# Nanobody edits against a bacterial DUF1292 domain-containing protein

A loop cysteine, set among tyrosines and charged side chains, marks the site on this bacterial DUF1292 domain-containing protein against which a 125-residue nanobody was modelled. Every structure and binding outcome here came from computation rather than experiment.

Target: MMKKDSKIKFALCVRNDDCEDLEVRKIYQVIPDKQASQEGYFRVVDESGEDYLYPESYFLLIELPHKAQELIAAAS

Starting nanobody: EVQLVESGGGLVQPGGSLRLSCAASGFLITKGDMSWVRQAPGKGLEWIGRIDRSGYIAYNPSLKSLVTISRDNSKNTLYLQMNSLRAEDTATYYCARRLSPRSRPSDLTLNFQYWGQGTTVTVSS

This is the structural model for those sequences.
């Protein structure tokens, strides 16, 4: 049974300014947050497992193929 | 001994322009996020904009047509240029510094570790 998972967003970290919970060249889940976006932030689940607001300039938003999203979910 | 000292405030007529300065000491402004925030009389704090370590600038959308943030790294000084000033722009203007580039979702605008004393801008005919 196919379900629409299209609301999950991902971002490639391209800069971390010495943040210990972000690694450059890793992909992180983005939680939609309109208020954060209005102040130039993404809400990101970082390496700590918690969600934080990070500057948008740290990331490039990306679309993952559906199969990649399933494999990431299965590995948890 | 981190210090932030704003200056350049004063009385200005509607439609006028003003440039505020924030002289920083005890740290390099290129090593953290620097923000401008204002508080109008009887109102809460309003975020104006931010320049991050890379030089990327984000603005409050409601103010972006009126303000320009810049910095002079050789003088360790942050600037706020304001144009076409209106009576509603009367406020105390602060520069502020966040030590961590990340924040909790609940702390977005108000959780700065260092604040200046503020400089008052009055827009009145």
């Amino acid at each position: 049974m196919m379900k629409k998972d299209s609301k999950i967003k991902f971002a490639l970290c391209v800069r971390n300014d010495d943040c210990e919970d972000l690694e450059v060249r890793k992909i992180y889940q983005v939680i939609p947050d309109k208020q954060a976006s209005q102040e130039g932030y993404f809400r990101v689940v970082d390496e700590s497992g918690e969600d934080y607001l990070y500057p948008e300039s740290y990331f490039l938003l990306i679309e993952l193929p559906h199969k990649a999203q399933e494999l990431i979910a299965a590995a948890s | 001994e981190v210090q932030l000292v704003e200056s350049g405030g004063g009385l200005v007529q509607p439609g006028g322009s003003l440039r505020l300065s924030c002289a920083a000491s005890g740290f390099l402004i290129t090593k953290g996020d620097m923000s401008w925030v204002r508080q109008a009389p009887g109102k809460g704090l309003e975020w104006i904009g931010r320049i991050d370590r890379s030089g990327y600038i984000a603005y409050n959308p409601s103010l972006k047509s009126l303000v320009t943030i810049s910095r002079d790294n050789s003088k360790n000084t942050l600037y706020l240029q304001m144009n076409s000033l209106r009576a509603e722009d009367t406020a105390t203007y602060y520069c502020a510094r966040r030590l961590s580039p990340r924040s909790r979702p609940s702390d977005l605008t108000l959780n700065f570790q260092y604040w200046g004393q503020g400089t008052t801008v009055t827009v009145s005919s």

Numbering is sequential along each chain rather than by an antibody scheme. Each candidate was built on the incumbent, the best design so far, and compared with it.

## p.Tyr59Glu

With p.Tyr59Glu in the binder, predicted affinity held. Neither tyrosine nor glutamate at this CDR2 position kept a steady contact with the target, which probably explains the indifference. Tyr59 stayed.

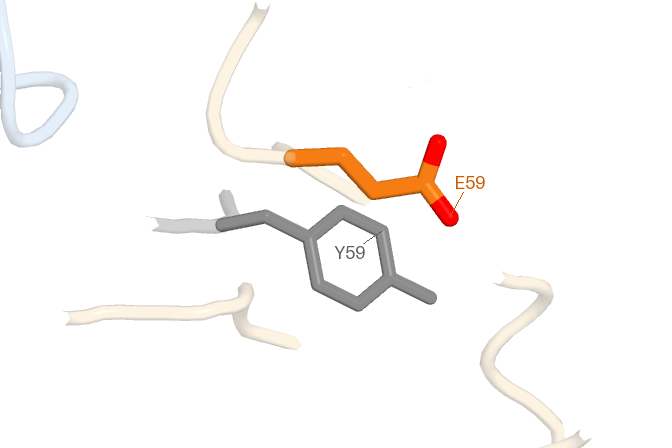
The p.Tyr59Glu edit, old side chain gray and new orange, with no target residue (blue in other close-ups) near enough to draw. The close-ups each come from a single predicted structure, whose polar contacts are dashed; the text follows the consensus of the predictions, so the two can differ.

## p.Arg102Tyr/p.Leu108Lys

When p.Arg102Tyr/p.Leu108Lys was tried, modelled binding dropped sharply. In CDR3, Arg102 had formed salt bridges with target Asp21 and Asp46, lain against Tyr52 and Tyr54, and hydrogen-bonded to the latter. Binder Leu108 had rested on target Glu39 and Leu53. The candidate could not be placed reliably, and neither edit could be blamed alone.

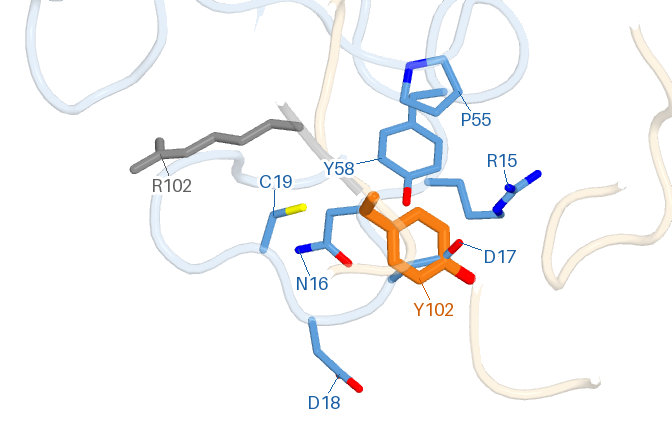
The p.Arg102Tyr edit, overlaid on the incumbent's pose near target Asp17, Cys19 and Tyr58.

## p.Pro101Asp

The predicted binding change for p.Pro101Asp was a large decrease. Pro101 in CDR3 had nestled against target Cys19 and Tyr58, and the aspartate version found no dependable pose. A charge probably suited that nonpolar contact poorly, and losing proline may have loosened the loop.

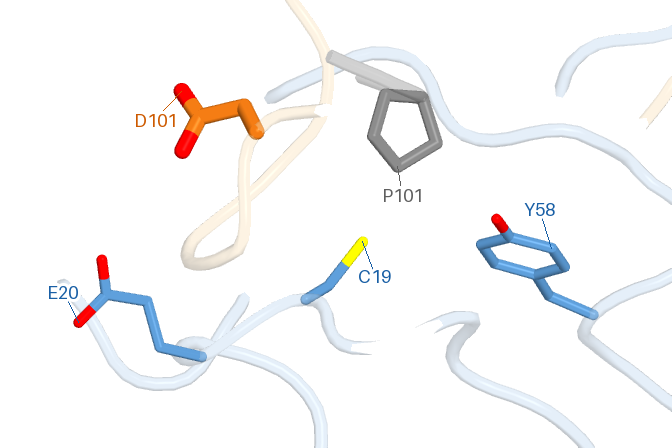
The p.Pro101Asp edit, overlaid on the incumbent's pose beside target Cys19, Glu20 and Tyr58.

## p.Arg102Trp

Compared with the incumbent, p.Arg102Trp was predicted to reduce affinity. Tryptophan offers a broad face to neighbouring tyrosines but cannot replace arginine's salt bridges to target Asp21 and Asp46. That was the likely cost, although the new placement was uncertain.

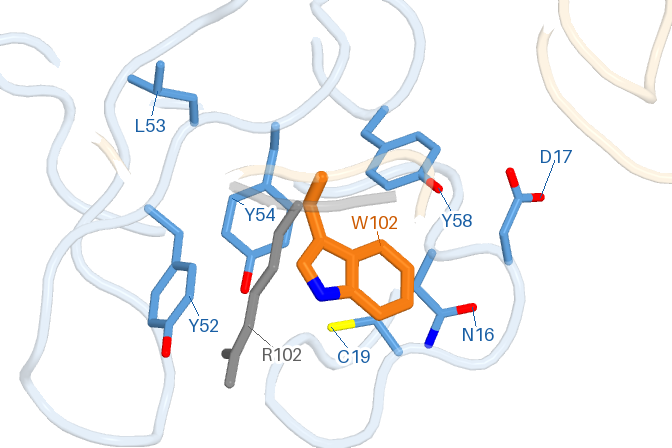
The p.Arg102Trp edit with target Cys19, Tyr52, Tyr54 and Tyr58.

## p.Arg50Thr

In the calculations, p.Arg50Thr appeared to compromise binding severely. Arg50 in CDR2 had hydrogen-bonded to the backbone of target Glu39. Threonine was probably too short to span that gap, though no trustworthy pose emerged.

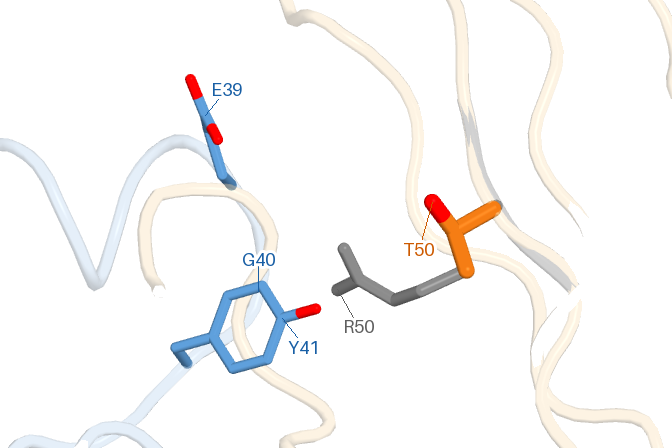
The p.Arg50Thr edit, overlaid on the incumbent's pose near target Glu39, Gly40 and Tyr41.

## p.Arg50Leu/p.Pro101Tyr

Relative to the incumbent, p.Arg50Leu/p.Pro101Tyr made a much poorer predicted binder. Leucine's side chain cannot hydrogen-bond to the target's Glu39 backbone, and tyrosine is much bulkier than the proline that had fitted against target Cys19 and Tyr58. The geometry was unresolved, and either edit could have been responsible.

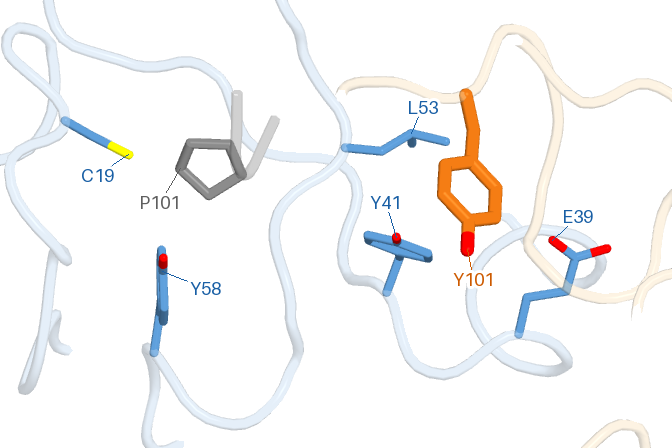
The p.Pro101Tyr edit, overlaid on the incumbent's pose with target Cys19, Tyr41 and Tyr58.

## p.Asp52Glu/p.Ser54Thr

When p.Asp52Glu/p.Ser54Thr went into the binder, predicted affinity rose. In CDR2, Glu52 kept aspartate's salt bridge to target Arg15 and its hydrogen bond to Ser57. Binder Thr54 kept serine's hydrogen bond to that arginine and also packed against it. Longer reach, the extra methyl group or both may have helped. Both edits were carried forward.

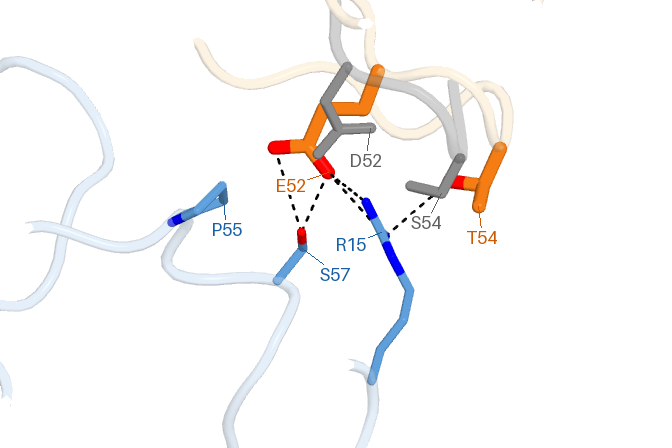
The p.Asp52Glu/p.Ser54Thr edits with target Arg15, Pro55 and Ser57.

## p.Arg53Tyr

With p.Arg53Tyr, modelled binding held steady. Like arginine, the CDR2 tyrosine leaned on target Asp17, and it added a hydrogen bond there. Binder Tyr56 gained contact with target Glu56, while binder Leu108 lost touch with target Ala36. These shifts may have cancelled out, and the incumbent stayed.

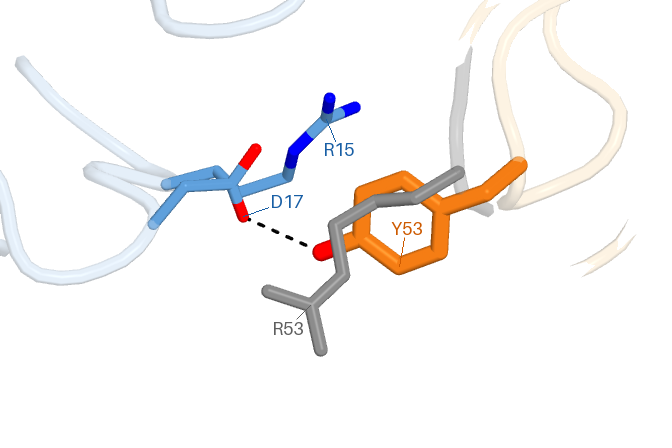
The p.Arg53Tyr edit with target Arg15 and Asp17.

## p.Arg102Met

For p.Arg102Met, the computed change in binding was a steep decrease. Methionine only grazed target Cys19, Leu53 and Tyr54, and the salt bridges disappeared. Binder Pro105 also came away from target Arg43. A long, flexible side chain apparently could not do this job without the positive charge.

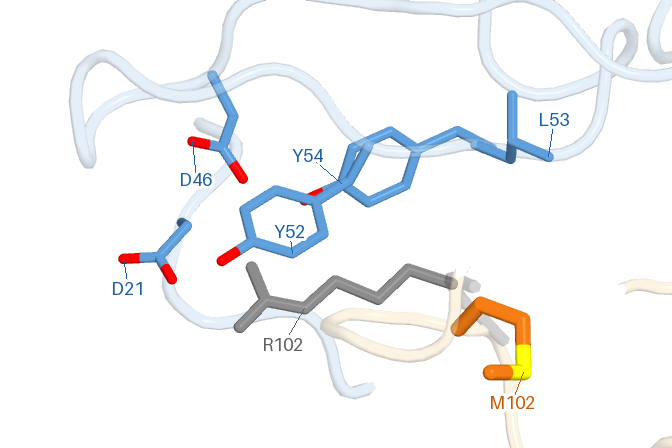
The p.Arg102Met edit with target Asp21, Asp46, Tyr52 and Tyr54.

## p.Glu52Gln

Against the incumbent, p.Glu52Gln was predicted to reduce affinity greatly. Glutamine matches glutamate in size but is neutral, which pointed to the salt bridge with target Arg15 as the important loss. The candidate had no convincing pose.

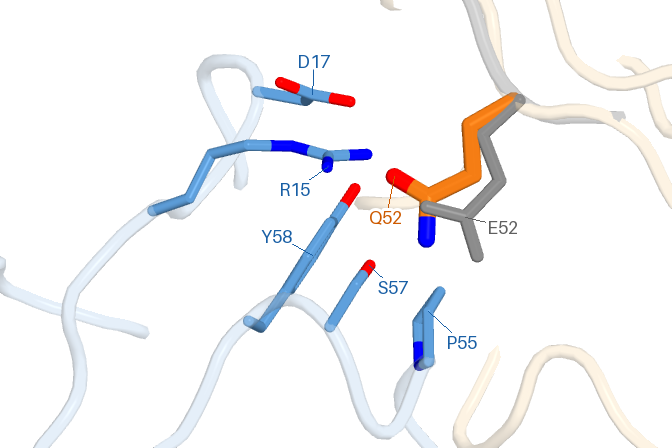
The p.Glu52Gln edit, overlaid on the incumbent's pose near target Arg15, Asp17 and Ser57.

## p.Glu52Asp/p.Pro105Asp

As modelled, p.Glu52Asp/p.Pro105Asp appeared to weaken binding badly. Binder Asp52 still engaged target Arg15 and Ser57. In CDR3, Pro105 had sat against target Arg43 and Leu53, whereas aspartate merely brushed Leu53. Binder Leu108 lost target Gln35 and Ala36, although binder Arg104 gained a hydrogen bond to target Tyr52. The lost packing suggested trouble in CDR3, but the edits were not separated.

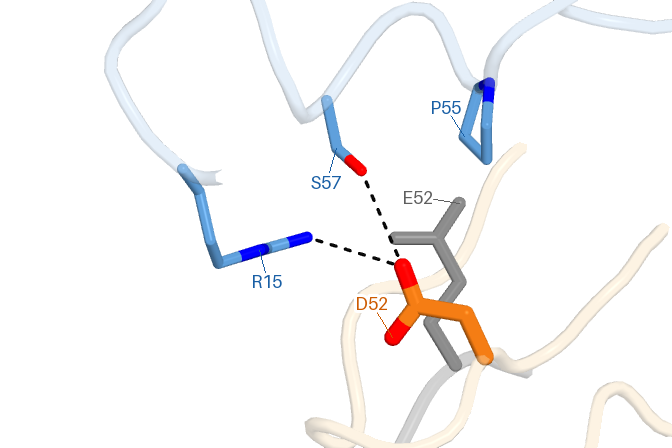
The p.Glu52Asp edit with target Arg15, Pro55 and Ser57.

## p.Arg104Val

The p.Arg104Val edit made the nanobody a far poorer predicted binder than the incumbent. Both arginine and valine at this CDR3 position lay against target Tyr52, so the contacts did not explain the loss.

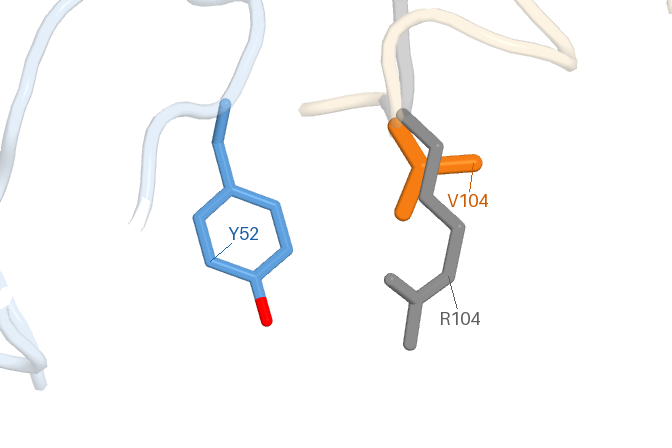
The p.Arg104Val edit with target Tyr52.

## p.Pro105Trp

With p.Pro105Trp in place, predicted affinity fell steeply. Compact proline had fitted against target Arg43 and Leu53, where tryptophan may have been too large. There was no reliable pose to confirm that.

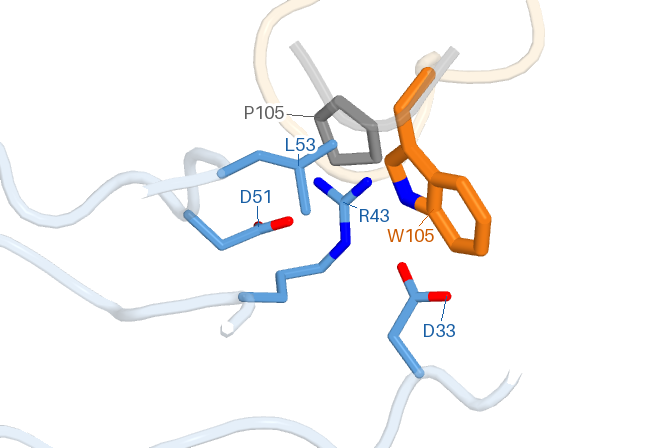
The p.Pro105Trp edit with target Asp33, Arg43, Asp51 and Leu53.

## p.Ser103Ile

When p.Ser103Ile was tried, modelled binding rose. Ser103 in CDR3 had made a backbone-to-backbone hydrogen bond with Leu53 on a target strand. Isoleucine kept it and added packing against target Tyr41 and Leu53, plausibly burying nonpolar surface that serine had left open. Binder Pro101 gained contact with target Pro55, while binder Arg102 lost its hydrogen bond to target Tyr54. This candidate became the incumbent.

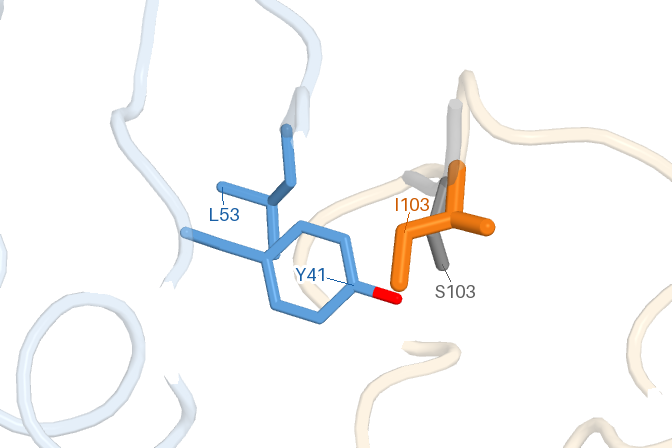
The p.Ser103Ile edit with target Tyr41 and Leu53.

## p.Glu52Lys

The predicted effect of p.Glu52Lys on binding was a large decrease. It replaced the acidic partner of target Arg15 with a positive charge, probably turning attraction into repulsion. No well-defined complex resulted.

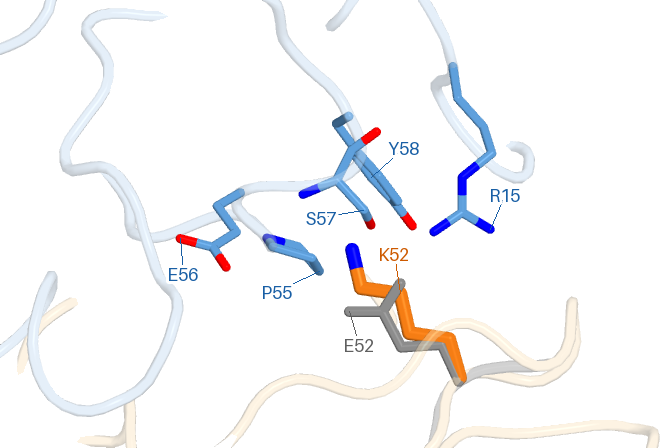
The p.Glu52Lys edit, overlaid on the incumbent's pose near target Arg15, Glu56 and Ser57.

## p.Asp33Glu/p.Ile103Leu

Compared with the incumbent, p.Asp33Glu/p.Ile103Leu was predicted to preserve affinity. Binder Asp33 in CDR1 had only skimmed target Pro55, whereas glutamate hydrogen-bonded to target Tyr41. Binder Leu103 reproduced isoleucine's contacts, as might be expected of a similar hydrophobe, and binder Arg53 gained a salt bridge to target Asp18. The added contacts brought no net advantage, and neither edit was kept.

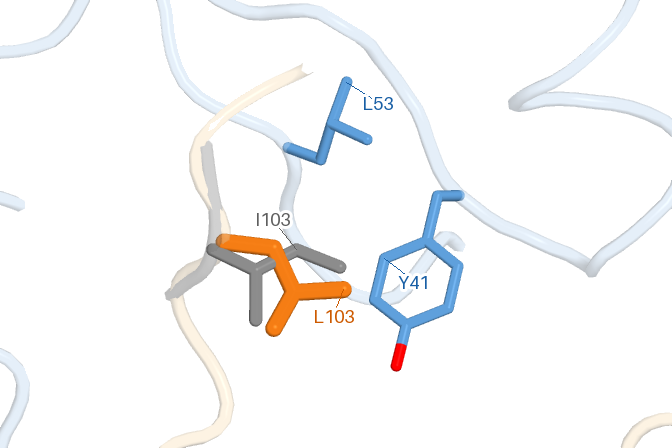
The p.Ile103Leu edit with target Tyr41 and Leu53.

## p.Glu52Thr

In the model, p.Glu52Thr appeared to compromise binding heavily. Short, neutral threonine lost the salt bridge to target Arg15 and scarcely reached Ser57, again suggesting that an acid was needed. Binder Thr109 also lost a hydrogen bond to target Glu39.

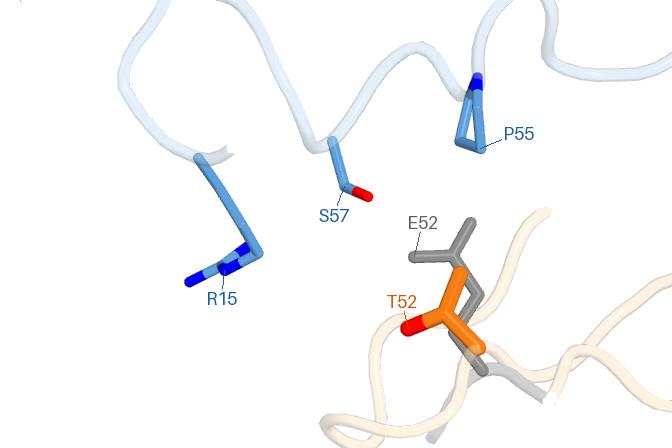
The p.Glu52Thr edit with target Arg15, Pro55 and Ser57.

## p.Pro105Gln

Relative to the incumbent, p.Pro105Gln made a better predicted binder. Glutamine exchanged proline's packing on target Arg43 and Leu53 for hydrogen bonds to Gln35 and Arg43. Binder Tyr56 also settled against target Glu56, and binder Thr109 gained a backbone hydrogen bond to target Glu39. A slender amide may have offered reach that aspartate lacked, without tryptophan's bulk. The edit was carried forward.

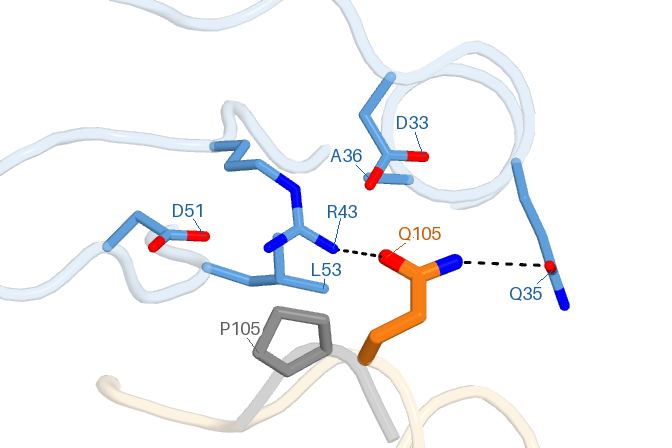
The p.Pro105Gln edit with target Gln35, Ala36, Arg43 and Leu53.

## p.Arg50Lys/p.Glu52Ala

When p.Arg50Lys/p.Glu52Ala went in, predicted affinity fell sharply. Binder Arg50 had hydrogen-bonded to the backbone of target Glu39 and Gly40 and rested on Tyr41, while lysine kept only the Gly40 bond. Binder Ala52 lost the salt bridge to target Arg15 and hardly met Ser57. Binder Tyr56, Leu108 and Thr109 shed contacts too. Both edits plausibly contributed, and neither was kept.

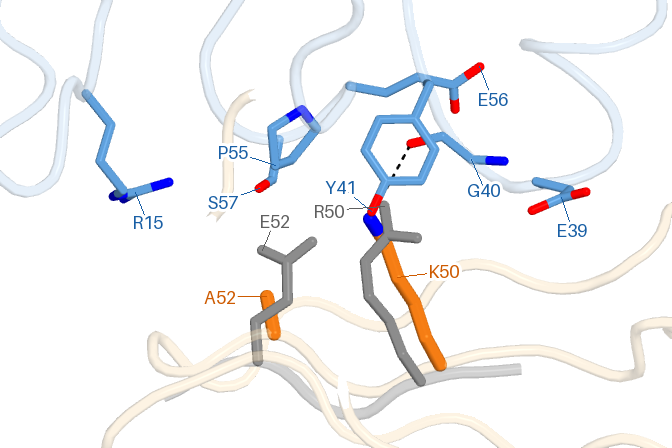
The p.Arg50Lys/p.Glu52Ala edits with target Arg15, Glu39, Gly40, Tyr41 and Ser57.

## What this target wants from a binder

The best design overall carried p.Asp52Glu/p.Ser54Thr/p.Ser103Ile/p.Pro105Gln. It was predicted to bind far better than the start, with a confidently modelled interface.

Final nanobody: EVQLVESGGGLVQPGGSLRLSCAASGFLITKGDMSWVRQAPGKGLEWIGRIERTGYIAYNPSLKSLVTISRDNSKNTLYLQMNSLRAEDTATYYCARRLSPRIRQSDLTLNFQYWGQGTTVTVSS

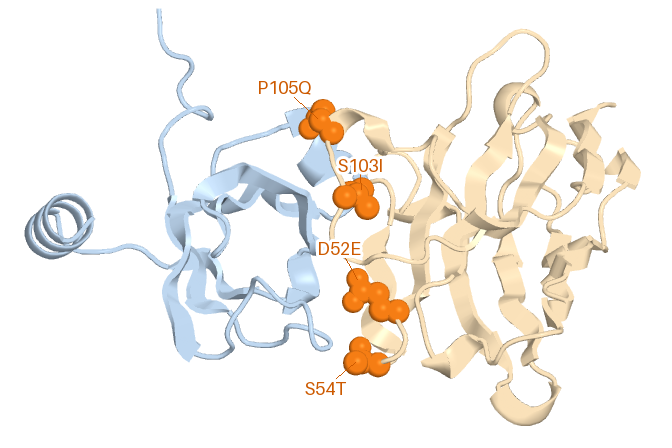
The whole final complex, target pale blue and binder pale orange, with side chains that differ from the start as orange spheres.

In CDR2, the predictions favored an acid at 52 facing target Arg15 and Ser57, best as glutamate together with threonine at 54. They also favored arginine at 50, reaching the target backbone at Glu39 and Gly40.

In CDR3, they favored proline at 101 against target Cys19 and Tyr58, arginine at 102 for target Asp21 and Asp46, and arginine over valine at 104. Binder position 103 suited an aliphatic side chain over target Tyr41 and Leu53, and 105 suited glutamine bonding to target Gln35 and Arg43. Binder Leu108 supplied broad packing but was never edited alone.

The predictions argued against neutral or positive residues at binder position 52, uncharged ones at 102, shorter ones at 50, and aspartate or large aromatics at 101 and 105, though some of that evidence came from paired edits. The substitutions tried at 53 and 59 made little predicted difference.